Tuning a minibinder against an LRAT domain-containing protein

The target is a bacterial LRAT domain-containing protein: MGFEVVESSVLELFKMPIQELAGFADHYYLAETANLYDSMSWGASGLELHGLVRITPKELERVKRFISVARYGIAVNNCEHFANYVLHGIICPPWH

The starting binder is: SMSYKEFKKLAEKVIKENASKLSPDIIKKIRDIVKNNKERLELLISLSNESAKKHGGILSRYLQDNDGKPVWLLSFFFKKDGTVDYKLKELPQ

In silico complex, binder last:
């Protein structure tokens, strides 16, 4: 359980249907493969991590920055915004 | 705020409170969360404490039997008040 710092990115974006919404919305997560055993995401309770996640220093810095600037609240896009920001540095509107 | 030393004690509490339903191989995997991962775990605990200040945080591990089948989900809930609770969920087979 934890972060392993690596030199090259191995994380990819995956999604799965939210069962509580009968599949009308998706949960976005970061992992090396399409499973939740070793994954990272952003949920209603903030940072969610399962198992061991291999992460670059740049991706880790983006996780820290997202924690610092993210607003508390229920927004269906926060998990997607987290995933895209950590992977690609894409800045989302809530940061204004 | 949770320290590494406090998290070690929390992991042993999980074992103690659930000993009657945990196999020896699962108990070993719970101890391995802490034993072999100090640096990685300290970084994660620090980030989870920071996330908890405004949002909360969840650290989880799927505990697999010796055949690689996930049998338990162990979750740690980092709360805004600085406390950490756990939940041990038996997975459907």
């Amino acid at each position: 359980m934890g972060f392993e710092v690596v030199e090259s990115s191995v994380l990819e974006l995956f999604k799965m249907p939210i069962q509580e919404l009968a599949g009308f919305a998706d949960h976005y997560y970061l992992a090396e493969t399409a499973n939740l055993y070793d994954s990272m995401s952003w949920g209603a309770s903030g940072l969610e991590l399962h198992g061991l996640v291999r992460i670059t220093p740049k991706e880790l810095e983006r996780v820290k920055r997202f924690i610092s600037v993210a607003r508390y609240g229920i927004a269906v896009n926060n998990c997607e915004h987290f995933a895209n920001y950590v992977l690609h540095g894409i800045i989302c509107p809530p940061w204004h | 705020s949770m320290s590494y030393k406090e998290f070690k004690k929390l992991a042993e509490k999980v074992i103690k409170e659930n000993a009657s339903k945990l196999s020896p191989d699962i108990i070993k995997k719970i101890r391995d969360i802490v034993k072999n991962n100090k640096e990685r775990l300290e970084l994660l605990i620090s980030l989870s404490n920071e996330s908890a200040k405004k949002h909360g945080g969840i650290l989880s591990r799927y505990l697999q039997d010796n055949d690689g089948k996930p049998v338990w989900l162990l979750s740690f809930f980092f709360k805004k008040d600085g406390t950490v609770d756990y939940k041990l969920k038996e997975l459907p087979q």

All structures and binding outcomes here are computed predictions, not measurements.

1. Which tag fits L41V + L44Q + R61V against the starting design: better, worse or tie? Result: Far worse, by prediction, with no reliable bound structure. Binder Leu44, in helix 3, lies against target Met1, Gly2, Phe3 and Leu49, while binder Leu41 and Arg61 only graze the target. Polar glutamine probably suits that greasy patch poorly. The starting design remains the parent, the design to beat.

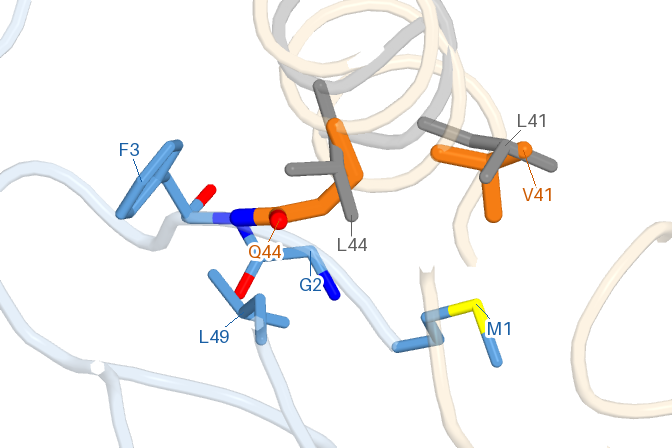
L44Q + L41V on the parent's pose, with old side chains gray, new ones orange, and target Met1, Phe3 and Leu49 blue. Dashes in these pictures mark polar contacts in a single prediction; the description keeps to bonds found in a majority of the models.

2. Does N37D + S51M + S60N hold the target more tightly? Result: Seemingly not; its predicted grip loosens sharply, and its placement is uncertain. The parent's Ser51 hydrogen-bonds to the backbone of target Leu47, and its Ser60, in strand 1, pairs with target Leu49 and Gly51. Methionine may crowd the first site, though any of the three mutations could be responsible.

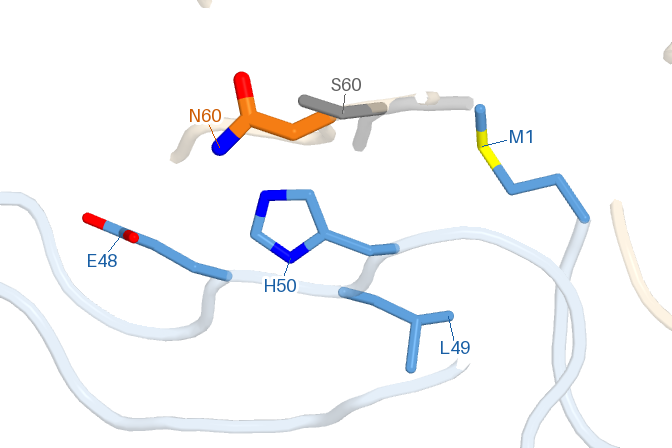
S60N beside target Glu48, Leu49 and His50.

3. Does R40L + R61L + F76Y enhance binding? Result: No, predicted binding falls steeply, and no convincing complex forms. Leucine cannot keep binder Arg40's salt bridge to target Glu4, and tyrosine adds a hydroxyl where binder Phe76 meets target Met1. Their effects cannot be separated from that of R61L.

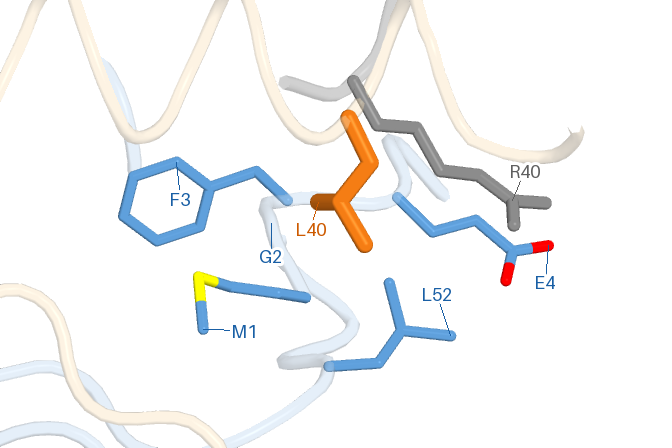
R40L on the parent's pose, near target Phe3 and Glu4.

4. Should L47F + S51V + H55Y bind worse than the parent? Result: Yes, it is expected to be far worse, with no dependable docking. In the parent, all three helix 3 positions contact target Ile67, and His55 also rests against target Trp42. Enlarging them together may overfill this surface.

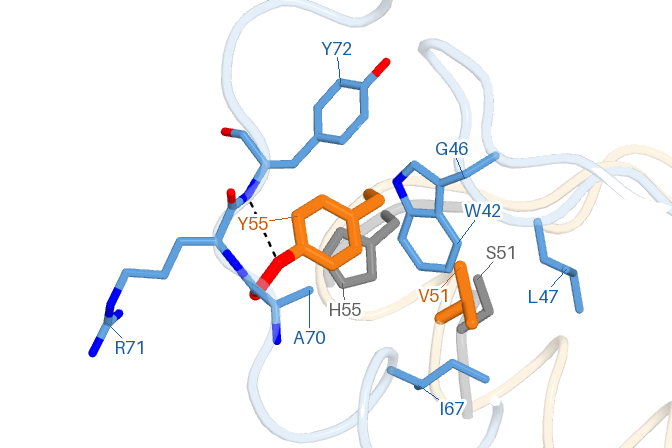
H55Y + S51V near target Trp42, Leu47 and Ile67.

5. Is R61H + P70V a stronger binder? Result: Yes, it is predicted to be stronger, and becomes the parent. In strand 1, binder His61 settles against target Gly51, which arginine only brushed. Binder Val70 keeps the loop's contact with target Tyr37. Closer packing at position 61 may help, although contacts elsewhere with target Phe3, Ile67 and Tyr72 are lost.

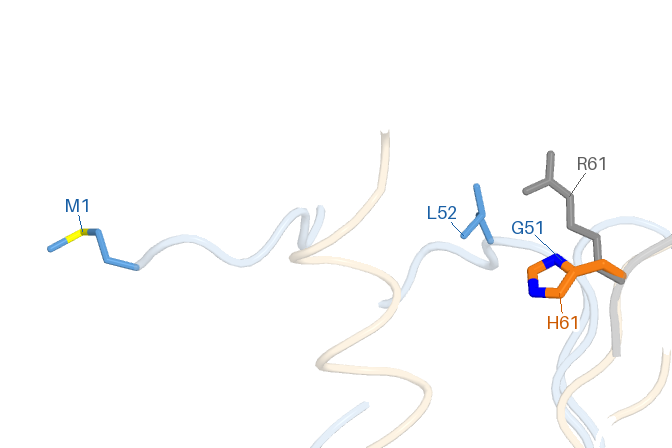
R61H beside target Met1, Gly51 and Leu52.

6. Is L47H + Y62F better, worse or a tie? Result: Far worse in the prediction, which cannot place it reliably. Binder Leu47 sits against Leu60, Val63 and Lys64 of a target helix, where a polar ring probably fits badly. The candidate also removes the hydroxyl of binder Tyr62, a residue touching target Leu36, Tyr37 and His50.

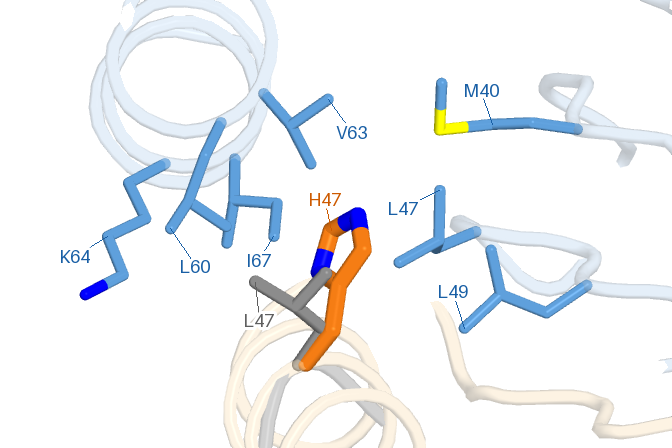
L47H on the parent's pose, near target Leu60, Val63 and Lys64.

7. Does G57S + L59A + D67S hold on more tightly? Result: Seemingly yes; predicted binding improves, and this becomes the parent. Binder Ser57 keeps glycine's backbone pairing with target Ser45 and adds a hydrogen bond to the backbone of target Leu47. Binder Ala59 only skims target Leu49, where leucine packed, and binder position 67 makes no steady contact. The smaller residue at 59 may let the target's N-terminus settle: binder Phe7 now touches target Met1, while binder Asn37 and Arg40 bond to the backbones of target Met1 and Phe3, respectively.

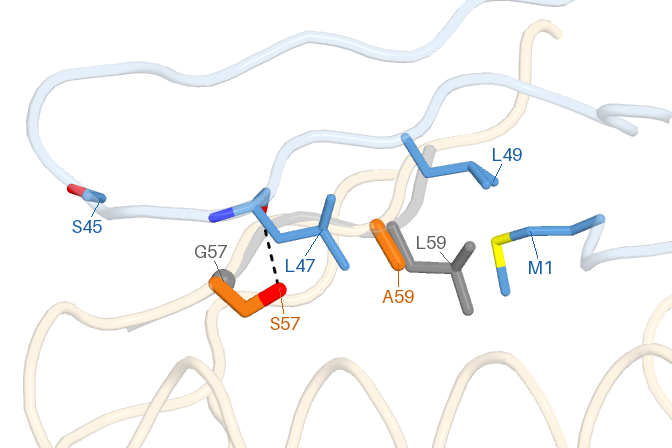
G57S + L59A beside target Met1, Ser45, Leu47 and Leu49.

8. Does L41M + S60T + H61K enhance binding? Result: No, predicted binding is essentially unaltered, so the parent stays. Binder Thr60 preserves the pairing with target Leu49 and Gly51, which uses backbone atoms. Binder Lys61 meets target Met1 as histidine did, and Met41 of the binder now joins it, but binder Asn37 loses its hydrogen bond.

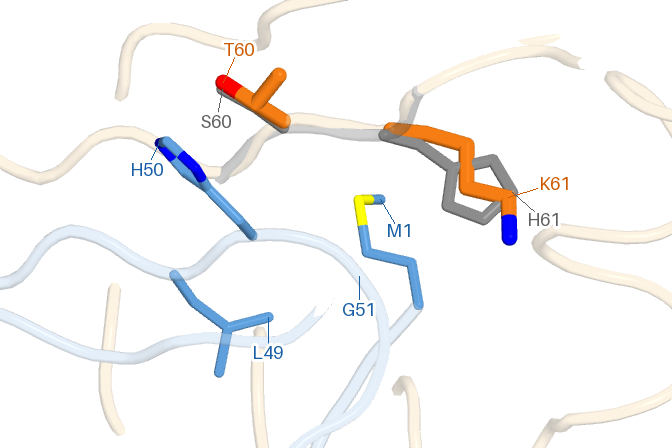
S60T + H61K beside target Met1, His50 and Gly51.

9. Should we expect K54E + S57G + A59L to bind worse than the parent? Result: Yes, far worse, as modelled. Binder Lys54 hydrogen-bonds to the backbone of target Ser68 and Ala70, whereas glutamate merely grazes target Tyr72. Exposed carbonyls at a helix end plausibly prefer a positive donor. The two reversions may also matter, since the bonds gained in candidate 7 disappear.

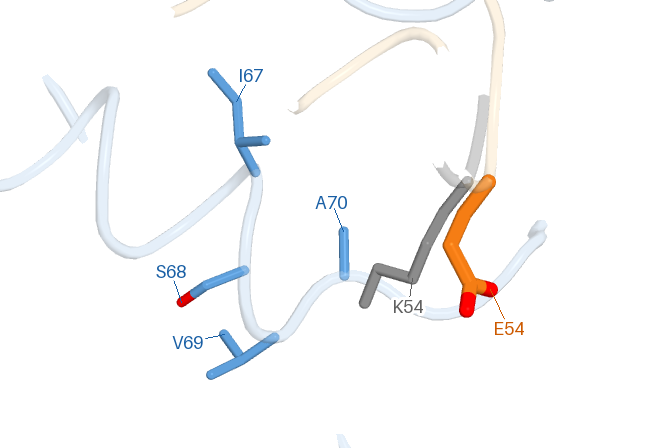
K54E near target Ser68 and Ala70.

10. Is R40E + I58V + F76L a stronger binder? Result: No, it is predicted to bind about as well, and is not kept. Binder Glu40 trades the salt bridge for a like charge near target Glu4, yet retains its packing and its backbone bond to target Phe3. The salt bridge therefore seems dispensable. Binder Val58 keeps the strand pairing, and binder Leu76 still touches target Met1.

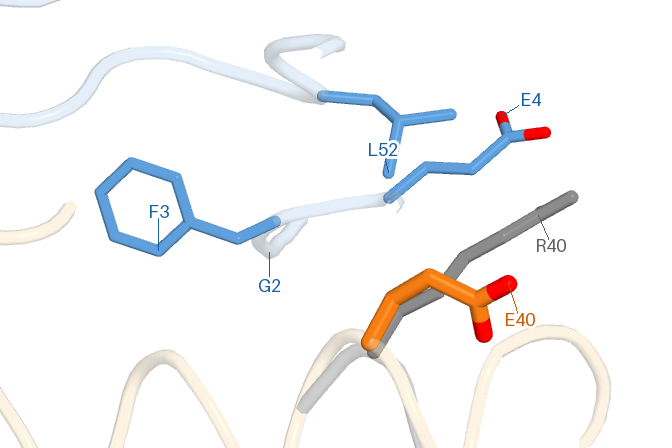
R40E beside target Phe3, Glu4 and Leu52.

11. How would you tag L47F + H61L: better, worse or tie? Result: Far worse, as computed, without a trustworthy complex. Binder Leu47 nestles among target Phe3, Leu60, Lys64 and Ile67. Phenylalanine is also hydrophobic, so shape may be the trouble, although replacing binder His61 beside target Met1 could contribute.

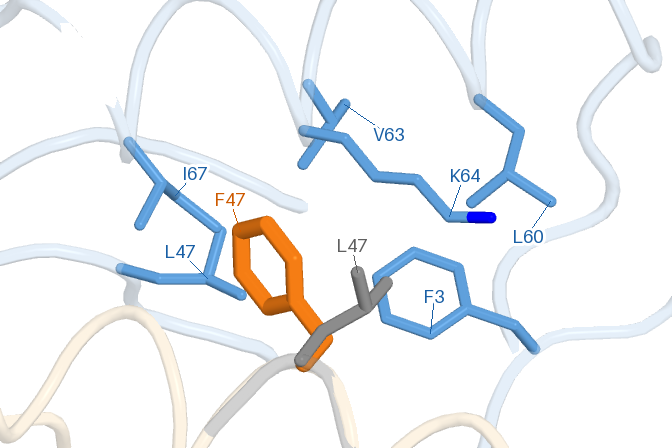
L47F on the parent's pose, near target Phe3, Leu60 and Ile67.

12. Does I58Y + H61L grip the target more tightly? Result: Seemingly not; the modelled grip is far looser, with no settled arrangement. Binder Ile58 pairs with the backbone of target Leu47 and Leu49 and lies against target Ser45 and Glu48. Bulky tyrosine might disturb that pairing, but H61L is again a possible cause.

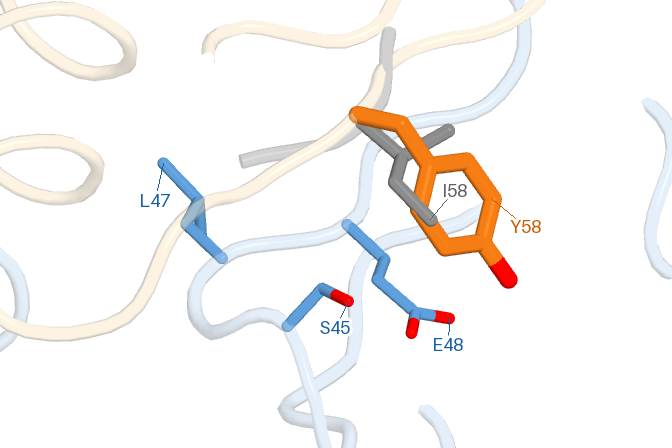
I58Y on the parent's pose, near target Ser45, Leu47 and Glu48.

13. Does L47Y + H55L improve binding? Result: No, predicted binding is greatly reduced, and the docking is uncertain. Another ring replaces binder Leu47 against the target helix, probably crowding it. Leucine at binder position 55 also lacks a side-chain donor, where histidine bonded to the backbone of target Ile67.

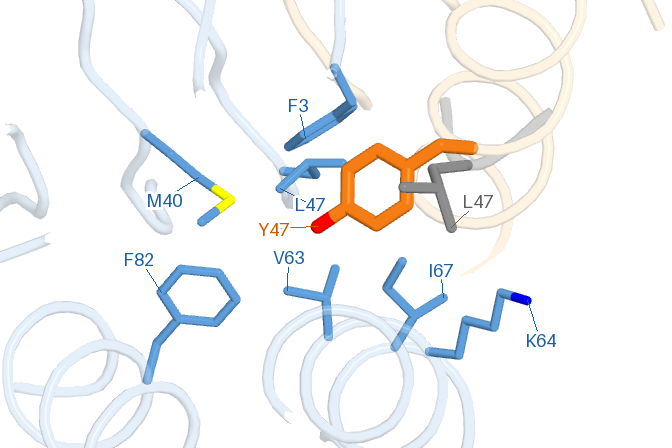
L47Y on the parent's pose, near target Phe3, Lys64 and Ile67.

14. Should S51A + K54N + H55G bind worse than the parent? Result: Yes, it is predicted to be worse. Binder Ala51 loses serine's bond to target Leu47, and binder Asn54 bonds to target Ile67 instead of Ser68 and Ala70. Binder Gly55 gives up histidine's contacts, including target Trp42. Strand pairing with target Ser45 also goes, suggesting that these helix residues support the neighboring strand.

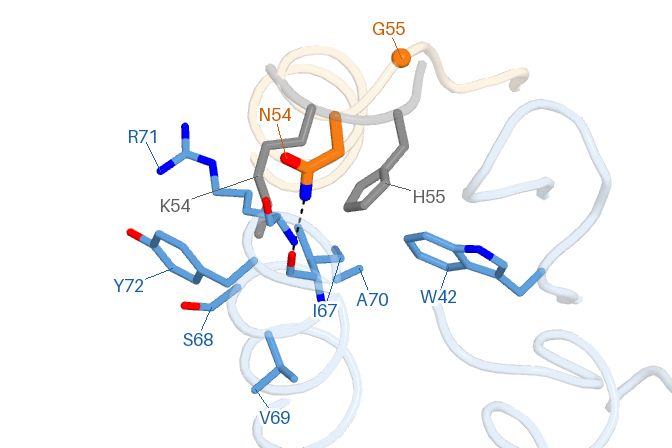
K54N + H55G near target Trp42, Ile67 and Arg71.

15. Is L43V + L44Y a stronger binder? Result: No, it is computed to be much weaker, with no credible binding mode. Both binder leucines cover target Phe3. Valine shortens one, while tyrosine may be too large for the other's place between target Met1 and Leu49.

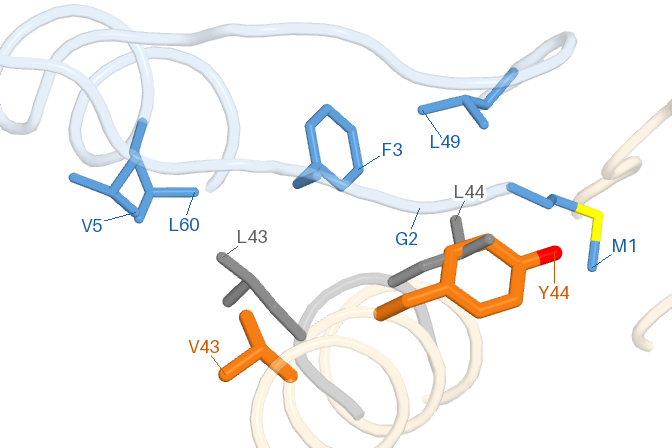
L44Y + L43V on the parent's pose, near target Met1, Phe3 and Leu49.

16. Does R40Q + L44H rate as better, worse or a tie? Result: Far worse, by prediction, and its position is unresolved. Binder position 40 accepts even glutamate in candidate 10, so suspicion falls on binder His44, a polar ring replacing leucine against target Met1, Phe3 and Leu49.

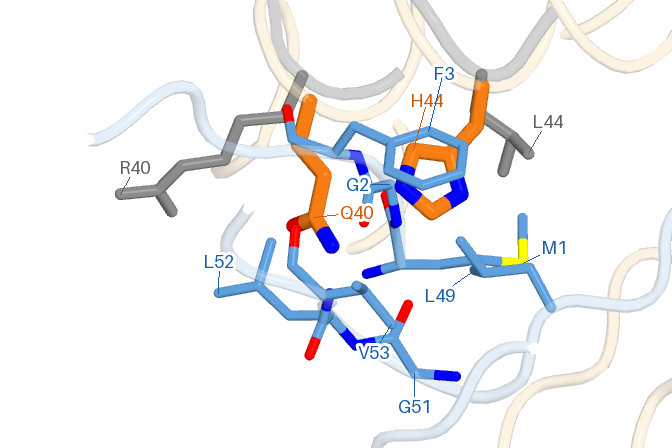
R40Q + L44H on the parent's pose, near target Met1, Phe3 and Leu52.

17. Does S57G + A59L + V70P hold the target more firmly? Result: Seemingly not; its predicted hold weakens greatly. Binder Pro70 still meets target Tyr37, and binder Leu59 regains packing against target Leu49. However, binder Gly57 loses the bond to target Leu47, and candidate 7's added contacts with target Met1 and Phe3 vanish, which supports their importance.

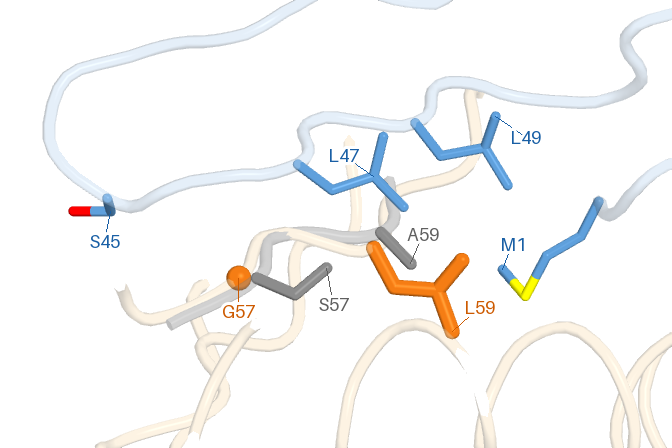
S57G + A59L beside target Met1, Leu47 and Leu49.

18. Does L44K + L73Y enhance binding? Result: No, modelled binding drops heavily, leaving no reliable complex. Binder Leu73 scarcely reaches target His50. The likelier cause is lysine at binder position 44, which would bury a charge among target Met1, Phe3 and Leu49.

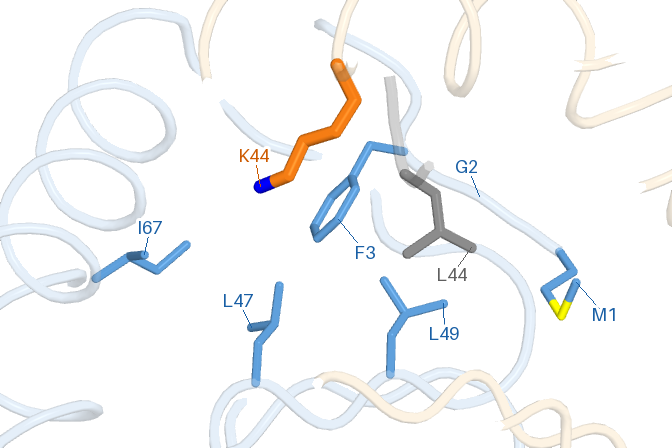
L44K on the parent's pose, near target Met1, Phe3 and Leu49.

19. Should R40K + L47I + A59V bind worse than the parent? Result: No, it is expected to bind about the same, and the parent stays. Binder Lys40 keeps the salt bridge to target Glu4, and binder Ile47 retains most of leucine's packing. Binder Val59 fits against target Met1 and Leu49, though binder Asn37 loses its bond. These conservative mutations seem tolerated.

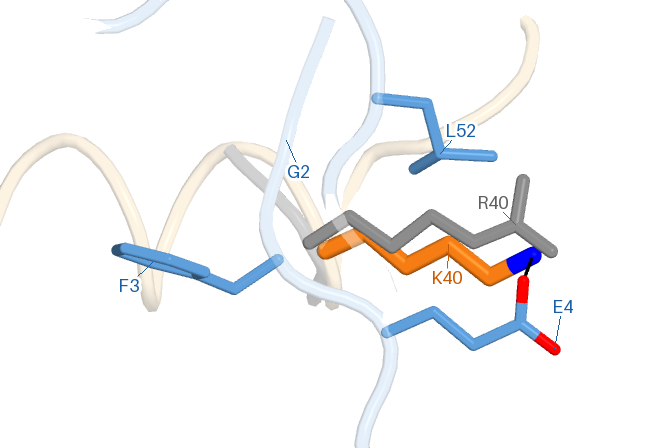
R40K beside target Phe3 and Glu4.

The best design is candidate 7, which carries G57S + L59A + R61H + D67S + P70V and is predicted to bind far better than the start: SMSYKEFKKLAEKVIKENASKLSPDIIKKIRDIVKNNKERLELLISLSNESAKKHGSIASHYLQDNSGKVVWLLSFFFKKDGTVDYKLKELPQ

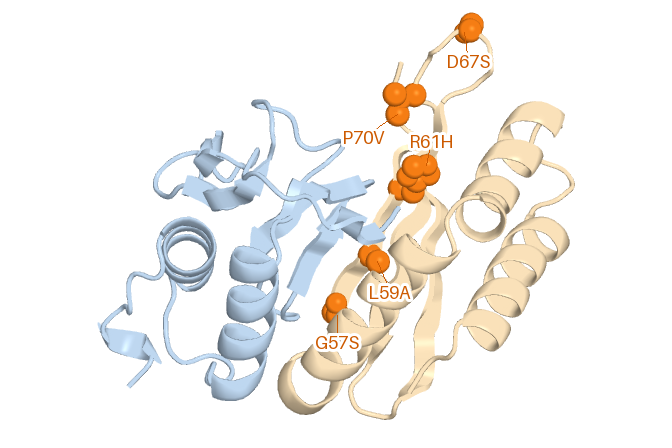
The final complex, with the target pale blue, the binder pale orange and the mutated side chains as orange spheres.

What does this target want from a binder? The predictions favor a helix with medium-sized aliphatic residues facing target Met1, Phe3, Leu49 and the helix around Lys64: leucine at binder positions 43 and 44, and leucine or isoleucine at 47. Further along, they favor binder Ser51, Lys54 and His55, which hydrogen-bond to the target's backbone. Binder position 40 accepts arginine, lysine or glutamate, so its packing and backbone bond appear to matter more than its charge.

They also favor a binder strand paired with the target between Ser45 and Gly51, with serine at binder position 57, isoleucine or valine at 58, alanine or valine at 59, serine or threonine at 60, and histidine or lysine at 61. Nearby, binder Tyr62 and Val70 cover target Tyr37.

The predictions argue against polar, charged or aromatic residues at binder position 44, rings at 47, replacing His55, and restoring Gly57 with Leu59. Every candidate combines mutations, so each single-position preference remains an inference.